# Interface swaps in a nanobody against CTP synthetase

The target is a CTP synthetase sequence from Halobacteriales, possibly a single domain of the enzyme. Its binding site combines a strand, neighboring loops and part of a helix.

Target sequence: MTMAVVAGPDEDGLGDALEVGGATVNRAGGTAARPQLEEAGIVDADLFVLTDARLATSIPVAKDLNPDVRVVVYARDTVPEFARGQAGHIVDPRLLDAETVAEELL

Starting nanobody (VHH): QVQLVESGGGSVQAGGSLRLSCAASGNTSSLYAMGWFRQGPGKEREGVASISLEDGSTYYTDSVKGRFTISQDNAKNTIYLQMNSLKPEDTAMYFCAGIGAKYSGDGRLFFDDYWGRGTQVTVSS

Predicted structure:
């Protein structure tokens, strides 16, 4: 069973599409800082999904806590350069819909 | 790697038409979707139109529906944006973008986005 941690509002629905596809989705609250990521179960997660590029500093924290986590950026805004190197997937929701992305990730 | 090169921008009077092209090169078989974004003076970049390279389905932002048409060639290496009934508010730098998938050396799939350098469209009243 795939487990995903989702940060941000998920306005474009990737977290929802992952649940429909059979994943367990935990949502990190607030700014998705270290305590919120830990509470959402990042240490054991298969996927970390970032849905708001303004929260991109959560990416290095997630990778520190779980070096093997697959990082997916599913956001309309451009991520900073540091996040591009740490994200395994960068997808603008206006180019590829959540259902298609979820199918490829699962 | 995929490279995206836009062409077809220019200046036109309101009510006129332009056709933009975006040619993809490199590992283009990995592309899932392509589309057009634009950024006007003092504005944030916004999506304009996109097309799925898998099934041809299209999306348009509301402000261009009925006026703009996105299409692709048979080889799916080039997409077009036919822009009709142009308005001054369509003035912007237009960027081609794409989403592709790559396999790493250990067989893992990951997605990557690609962006062109942009082509300027200027619509005068």
């Amino acid at each position: 069973m795939t487990m995903a941690v989702v940060a941000g509002p998920d306005e474009d629905g990737l977290g929802d599409a992952l649940e429909v596809g059979g994943a367990t989705v935990n949502r990190a609250g607030g700014t998705a800082a270290r305590p919120q990521l830990e509470e959402a179960g990042i240490v054991d997660a298969d996927l970390f999904v970032l849905t708001d590029a303004r929260l991109a500093t959560s990416i290095p924290v997630a990778k520190d806590l779980n070096p093997d986590v697959r990082v997916v950026v599913y956001a309309r805004d451009t991520v900073p350069e540091f996040a591009r190197g740490q994200a395994g997937h960068i997808v603008d929701p206006r180019l590829l819909d959540a259902e298609t992305v979820a199918e490829e990730l699962l | 790697q995929v490279q995206l090169v836009e062409s077809g921008g220019g200046s036109v009077q309101a009510g006129g038409s332009l056709r933009l092209s975006c040619a993809a090169s490199g590992n283009t078989s990995s592309l899932y979707a392509m589309g057009w974004f634009r950024q006007g003076p003092g504005k944030e970049r916004e999506g304009v139109a996109s097309i799925s390279l898998e099934d041809g389905s299209t999306y348009y932002t509301d402000s261009v529906k009925g006026r703009f048409t996105i299409s692709q060639d048979n080889a799916k290496n080039t997409i077009y944006l036919q822009m009709n009934s142009l308005k001054p508010e369509d003035t912007a730098m237009y960027f081609c973008a794409g989403i592709g998938a790559k396999y790493s050396g250990d067989g893992r799939l990951f997605f990557d986005d690609y962006w062109g350098r942009g082509t300027q469209v200027t619509v005068s009243s």

Numbering is sequential along each chain, not by an antibody scheme. All structures and binding effects described here are computed, and experiments would be needed to confirm them.

In the starting design, Phe111 in the binder's CDR3 loop hydrogen-bonds through its backbone to target strand residues His89 and Ile90. Binder Phe37, Ser50, Ala97 and Ile99 gather around Leu95 in a target loop, while binder Tyr32 reaches Glu104 on the target helix. Each variant is built on and compared with the baseline, the best design so far.

## 1. S50I+F111Y

Predicted binding is reduced by S50I+F111Y. In the baseline, CDR2 residue Ser50 hydrogen-bonds to the backbone of target Arg94, and binder Phe111 rests against target His89, Val91, Leu96, Val101 and Glu104. The swaps remove one hydroxyl and add another in a largely nonpolar patch. Either could be costly, but the variant has no reliable modelled position to show which.

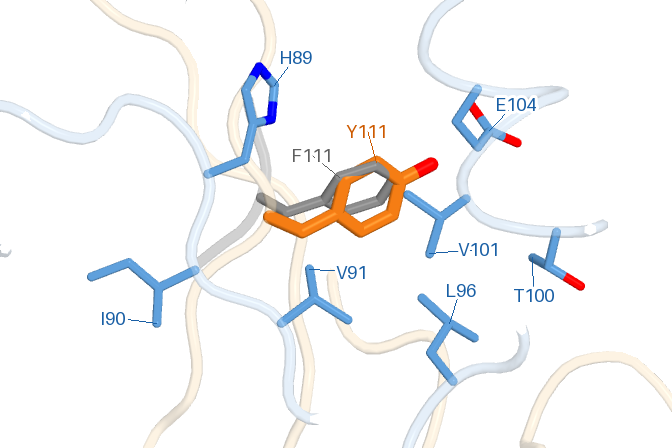
F111Y, overlaid on the baseline pose near target Val91, Leu96 and Val101, with the old side chain gray, the new one orange and target residues blue. These views use one predicted model apiece and draw its polar contacts as dashes; the discussion ignores those that don't recur across predictions.

## 2. A33I+I99L

The A33I+I99L variant is expected to be a weaker binder. Ala33 in CDR1 only grazes target Leu95 and Leu96, while Ile99 in CDR3 contacts both, along with target Val91. Added bulk and shifted branching may spoil this hydrophobic fit, although the new contacts are uncertain.

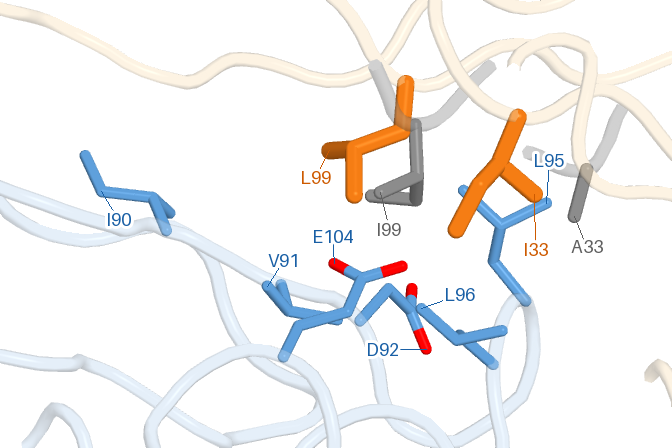
I99L and A33I with target Val91, Leu95 and Leu96.

## 3. A33I+L109D

A33I+L109D is predicted to destabilize the complex. Leu109 in CDR3 lies against target Glu104, so an aspartate there could bring two negative charges together. No dependable structure supports that inference, and the repeated A33I swap may also contribute.

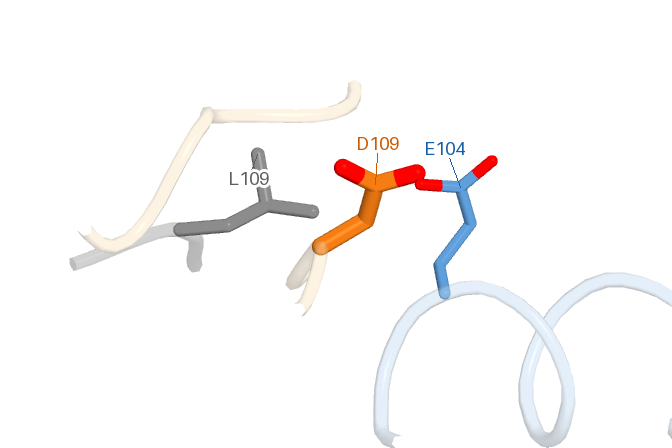
L109D, overlaid on the baseline pose beside target Glu104.

## 4. Y32P+D113Y

With Y32P+D113Y, the nanobody is predicted to bind more weakly. Tyr32 in CDR1 contacts target Leu96 and hydrogen-bonds to target Glu104, and Asp113 in CDR3 forms a salt bridge with target Arg84. Proline lacks the hydroxyl and tyrosine lacks the charge, so both polar links are presumably lost, though the new arrangement is unresolved.

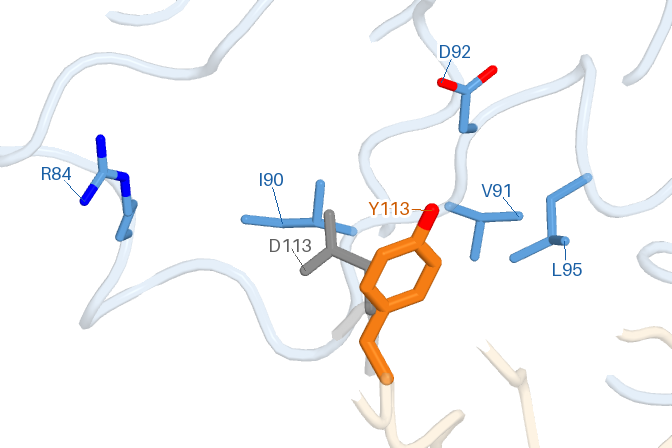
D113Y with target Arg84, Ile90 and Asp92.

## 5. I99M+F111V

I99M+F111V reduces predicted binding. Both original CDR3 side chains touch target Val91 and Leu96. Flexible methionine and short, branched valine remain hydrophobic but may cover this surface less well; the variant cannot be placed firmly enough to tell.

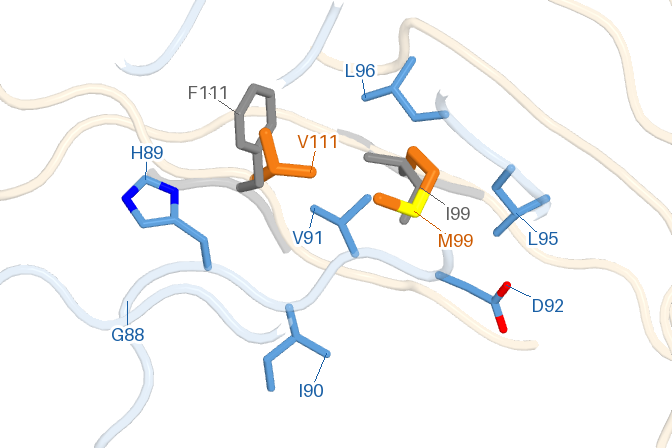
F111V and I99M, overlaid on the baseline pose near target His89, Val91 and Leu95.

## 6. Y32D+F110G

Y32D+F110G is expected to give a weaker binder. Aspartate replaces the binder's hydrogen-bond donor to target Glu104 with a like charge. Glycine removes the CDR3 ring that covers target Gly88 and His89, and may loosen the loop. Both explanations rest on baseline contacts, since the new geometry is unclear.

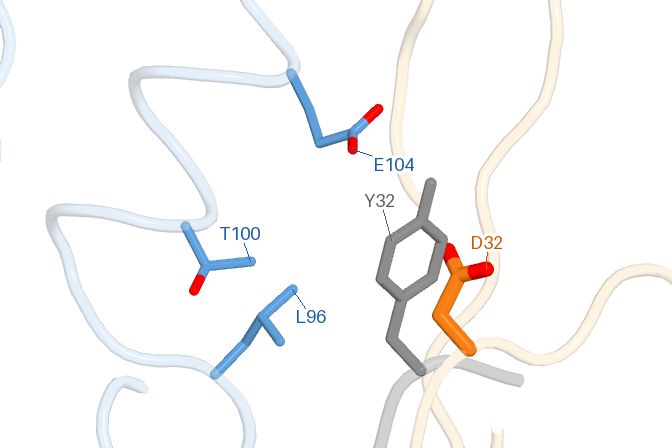
Y32D with target Leu96, Thr100 and Glu104.

## 7. I99V+F111Y

Combining I99V+F111Y is predicted to destabilize the complex. Valine shortens the binder side chain facing target Val91, Leu95 and Leu96, while tyrosine adds a polar tip to the nearby ring. Burying that hydroxyl could be unfavorable, but no trustworthy binding arrangement emerges.

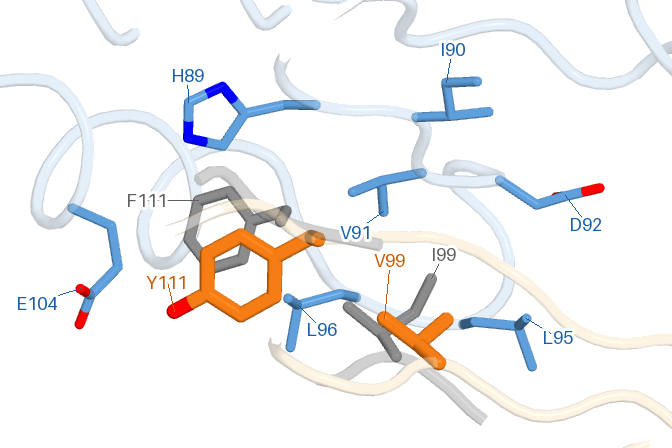
F111Y and I99V with target Val91, Leu95, Leu96 and Glu104.

## 8. Y32F+M34T

For Y32F+M34T, predicted binding is reduced. Phenylalanine keeps the ring of binder Tyr32 but cannot make its hydrogen bond to target Glu104. Binder Met34 has only marginal contact with target Leu95, so threonine might instead act by disturbing support for CDR1. The modelled complex is too uncertain to settle this.

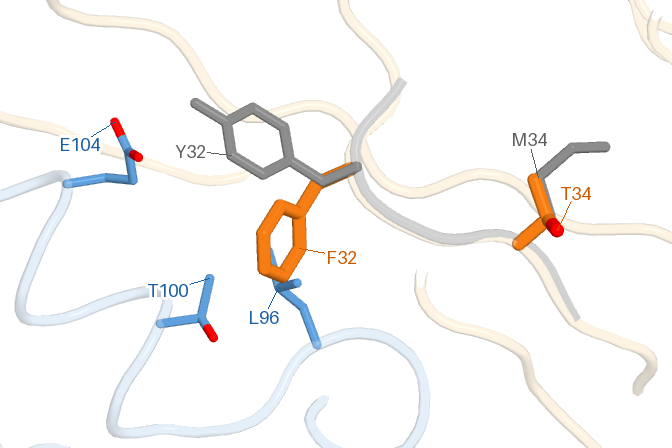
Y32F and M34T, overlaid on the baseline pose near target Leu96, Thr100 and Glu104.

## 9. A97V+F111Y

The A97V+F111Y variant is predicted to bind more weakly. Ala97, at the base of CDR3, already touches target Leu95, and valine may crowd it, though the new contacts cannot be established. All three variants containing F111Y fare worse, which casts suspicion on tyrosine without isolating its effect.

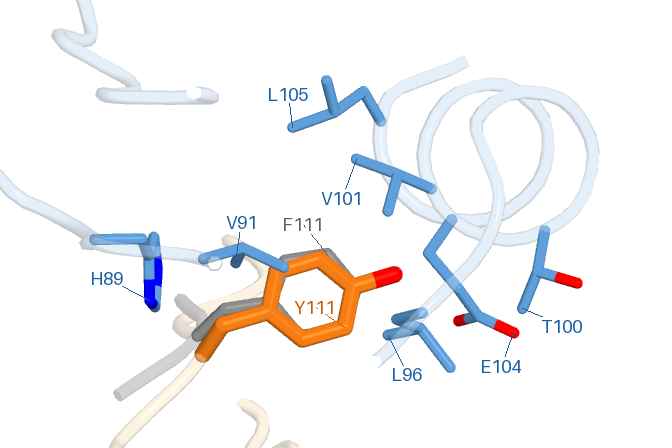
F111Y with target Val91, Leu96, Val101 and Glu104.

## 10. F111L+D113T

Predicted binding is greatly improved by F111L+D113T. Binder Leu111 keeps the backbone hydrogen bonds to target His89 and Ile90, although its packing narrows to target Val91. Binder Thr113 gives up the salt bridge to target Arg84, but gains a backbone-to-backbone bond with target Ile90 and hydrogen bonds to the backbone of target Ile90 and Asp92.

Fuller pairing of CDR3 with the target strand plausibly outweighs the lost contacts, though neither swap can be credited alone. Both enter the baseline.

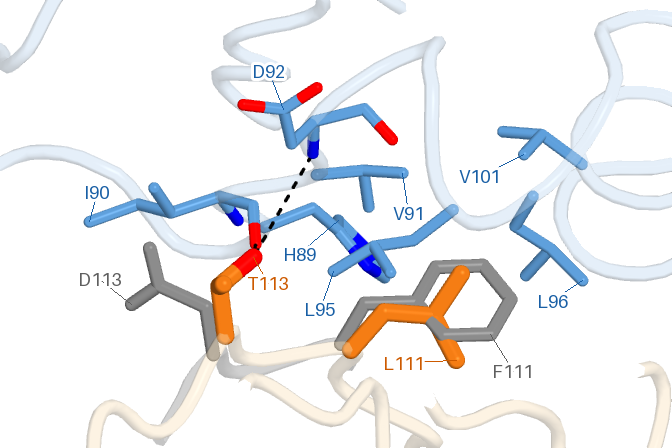
F111L and D113T with target His89, Ile90, Val91 and Asp92.

## 11. E54A+D112L

The E54A+D112L variant is expected to be a stronger binder. In CDR3, the salt bridge from Asp112 to target Arg84 gives way to hydrophobic contact between Leu112 and target Ile90, and binder Leu111 now reaches target Val101. Position 54 in CDR2 has no persistent target contact before or after. The new packing is a plausible cause, but removing two negative charges may also help against this acidic target. Both swaps are carried forward.

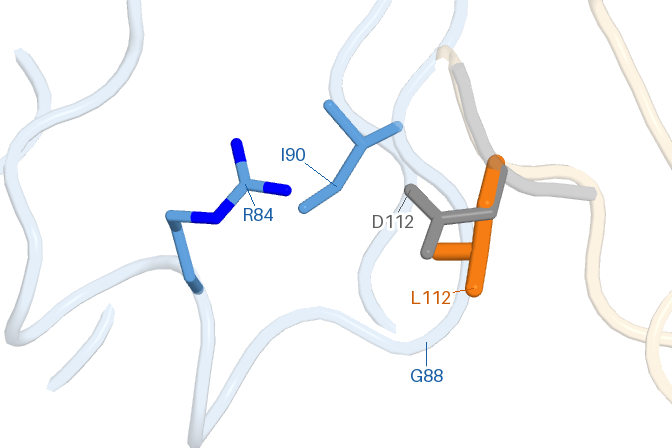
D112L with target Arg84, Gly88 and Ile90.

## 12. G35S+G98L

G35S+G98L is predicted to destabilize the complex severely. Gly35 in CDR1 and Gly98 in CDR3 only brush target Leu95. Having no side chain may leave room for that leucine or permit a necessary backbone shape, although the variant yields no reliable structure to check.

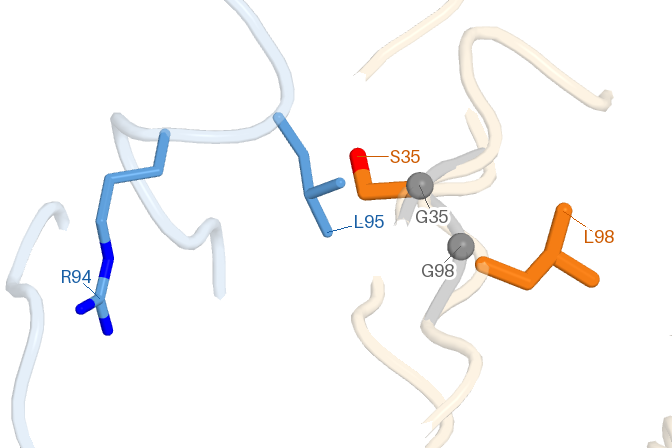
G35S and G98L, overlaid on the baseline pose near target Arg94 and Leu95.

## 13. S50Y+G98F

With S50Y+G98F, predicted binding is sharply reduced. In the current baseline, binder Ser50 and Gly98 lightly touch target Leu95, and the serine also skims target Arg94. Two aromatic rings may overfill this space, but their placement remains unknown.

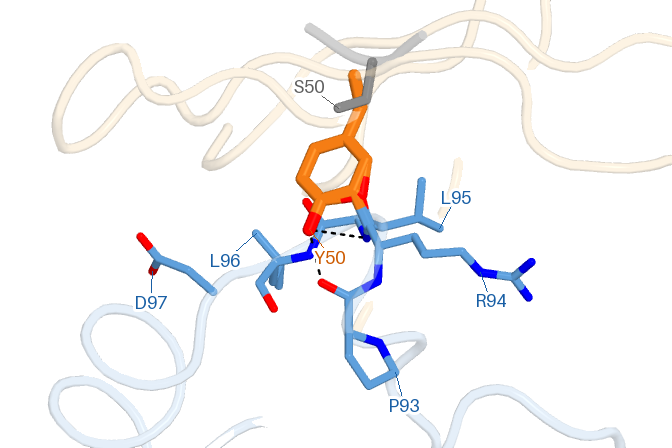
S50Y with target Pro93, Arg94 and Leu95.

## 14. I99V+L111Y

The I99V+L111Y variant is predicted to bind much more weakly. Binder Val99 retains target Leu95 and Leu96 but loses Val91. Binder Tyr111 keeps the backbone bonds and adds contact with target Leu96, and binder Leu109 gains contact with target Glu104. Meanwhile, binder Tyr32 loses both of those partners, including its hydrogen bond. The larger ring may displace Tyr32, suggesting that contacts gained at one position can come at a neighbor's expense.

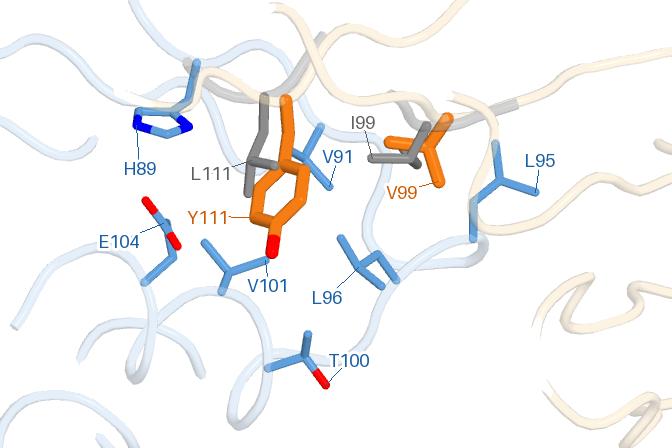
L111Y and I99V with target Val91, Leu96, Val101 and Glu104.

## 15. Y32K+F110L

Y32K+F110L leaves predicted binding essentially unchanged. Binder Lys32 makes no lasting contact, despite a charge complementary to target Glu104, while binder Leu110 covers target Gly88 and His89 as phenylalanine does. Either the tyrosine's contacts are dispensable here or leucine offsets their loss. The baseline stays as it is.

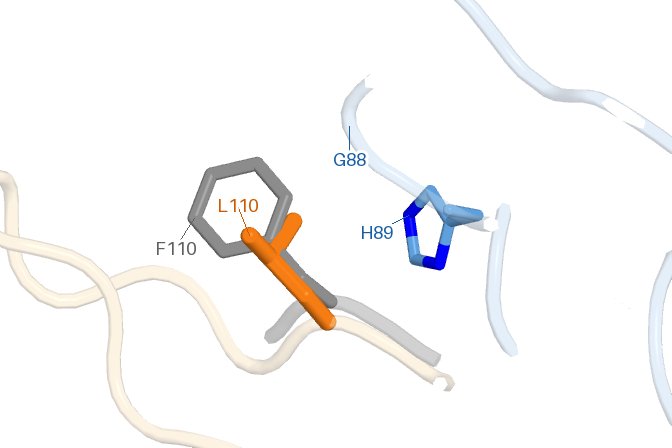
F110L with target Gly88 and His89.

## 16. F110W+L112V

F110W+L112V is expected to produce a far weaker binder. In the baseline, binder Phe110 meets target Gly88 and His89, and binder Leu112 meets target Ile90. Tryptophan may be too bulky, or valine may fit the strand poorly; the variant's position is too doubtful to distinguish these possibilities.

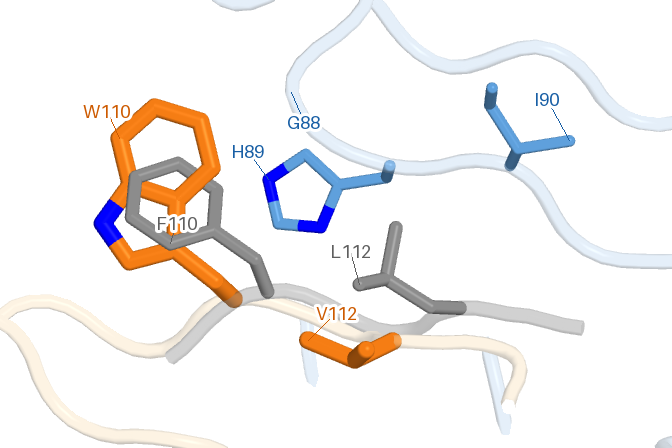
F110W and L112V with target Gly88, His89 and Ile90.

## 17. I99V+F110L

With I99V+F110L, the nanobody is predicted to bind more tightly. Binder Val99 keeps target Val91, Leu95 and Leu96, and binder Leu110 keeps target Gly88 and His89, while binder Leu112 loses its contact with target Ile90. These contacts do not explain the gain. Both earlier I99V variants also place tyrosine at binder position 111, so their losses may reflect that partner swap. I99V and F110L join the baseline.

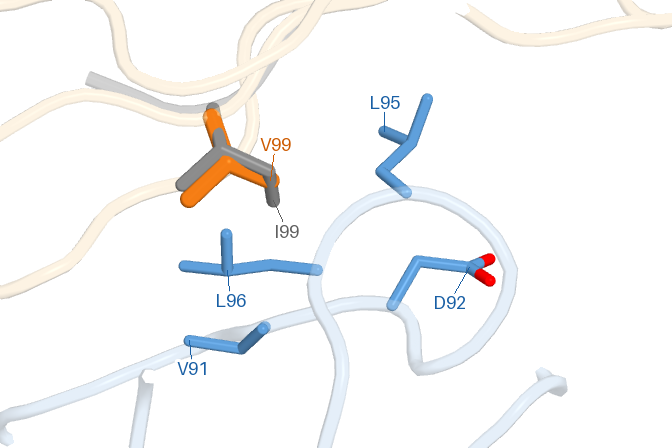
I99V with target Val91, Asp92, Leu95 and Leu96.

## The resulting design and what the target favors

Variant 17 is the overall best. It carries E54A+I99V+F110L+F111L+D112L+D113T and is predicted to bind much more tightly than the starting nanobody, with a confidently modelled interface.

Final sequence: QVQLVESGGGSVQAGGSLRLSCAASGNTSSLYAMGWFRQGPGKEREGVASISLADGSTYYTDSVKGRFTISQDNAKNTIYLQMNSLKPEDTAMYFCAGVGAKYSGDGRLLLLTYWGRGTQVTVSS

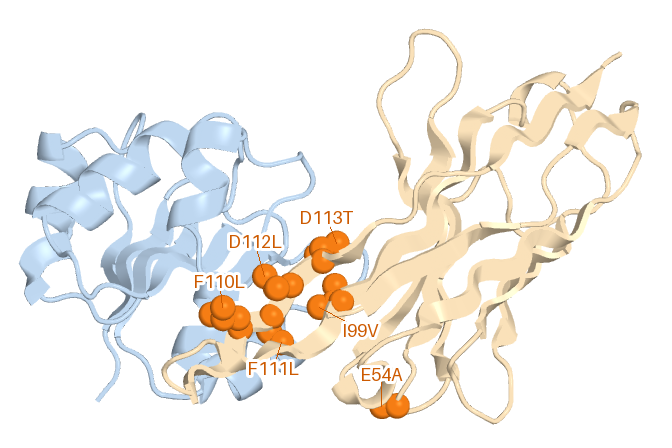
The whole final complex, with the target pale blue, the binder pale orange and side chains that differ from the start as orange spheres.

The predictions favor a CDR3 that pairs with the target backbone from His89 to Asp92, using leucine at binder position 111 and threonine at 113. Uncharged residues at binder positions 112 and 113 feature in the better designs, even at the cost of salt bridges to target Arg84.

Moderately sized hydrophobic side chains suit the surrounding surface: binder Val99 against target Val91, Leu95 and Leu96, and binder Leu110 against target Gly88 and His89. Binder Tyr32 supplies a ring and a hydrogen bond to target Glu104, though it may not be essential. In the framework, Phe37 contacts target Asp92, Arg94 and Leu95, Arg45 hydrogen-bonds to target Thr78, and Glu44 sits near the like charge of target Asp77; no variant tests these three positions.

The predictions disfavor added bulk around target Leu95, at binder positions 33, 35, 50, 97 and especially 98. They also argue against tyrosine at binder position 111, tryptophan at 110, and aspartate facing target Glu104. Because every swap comes in a pair, these preferences are best supported in the combinations tested.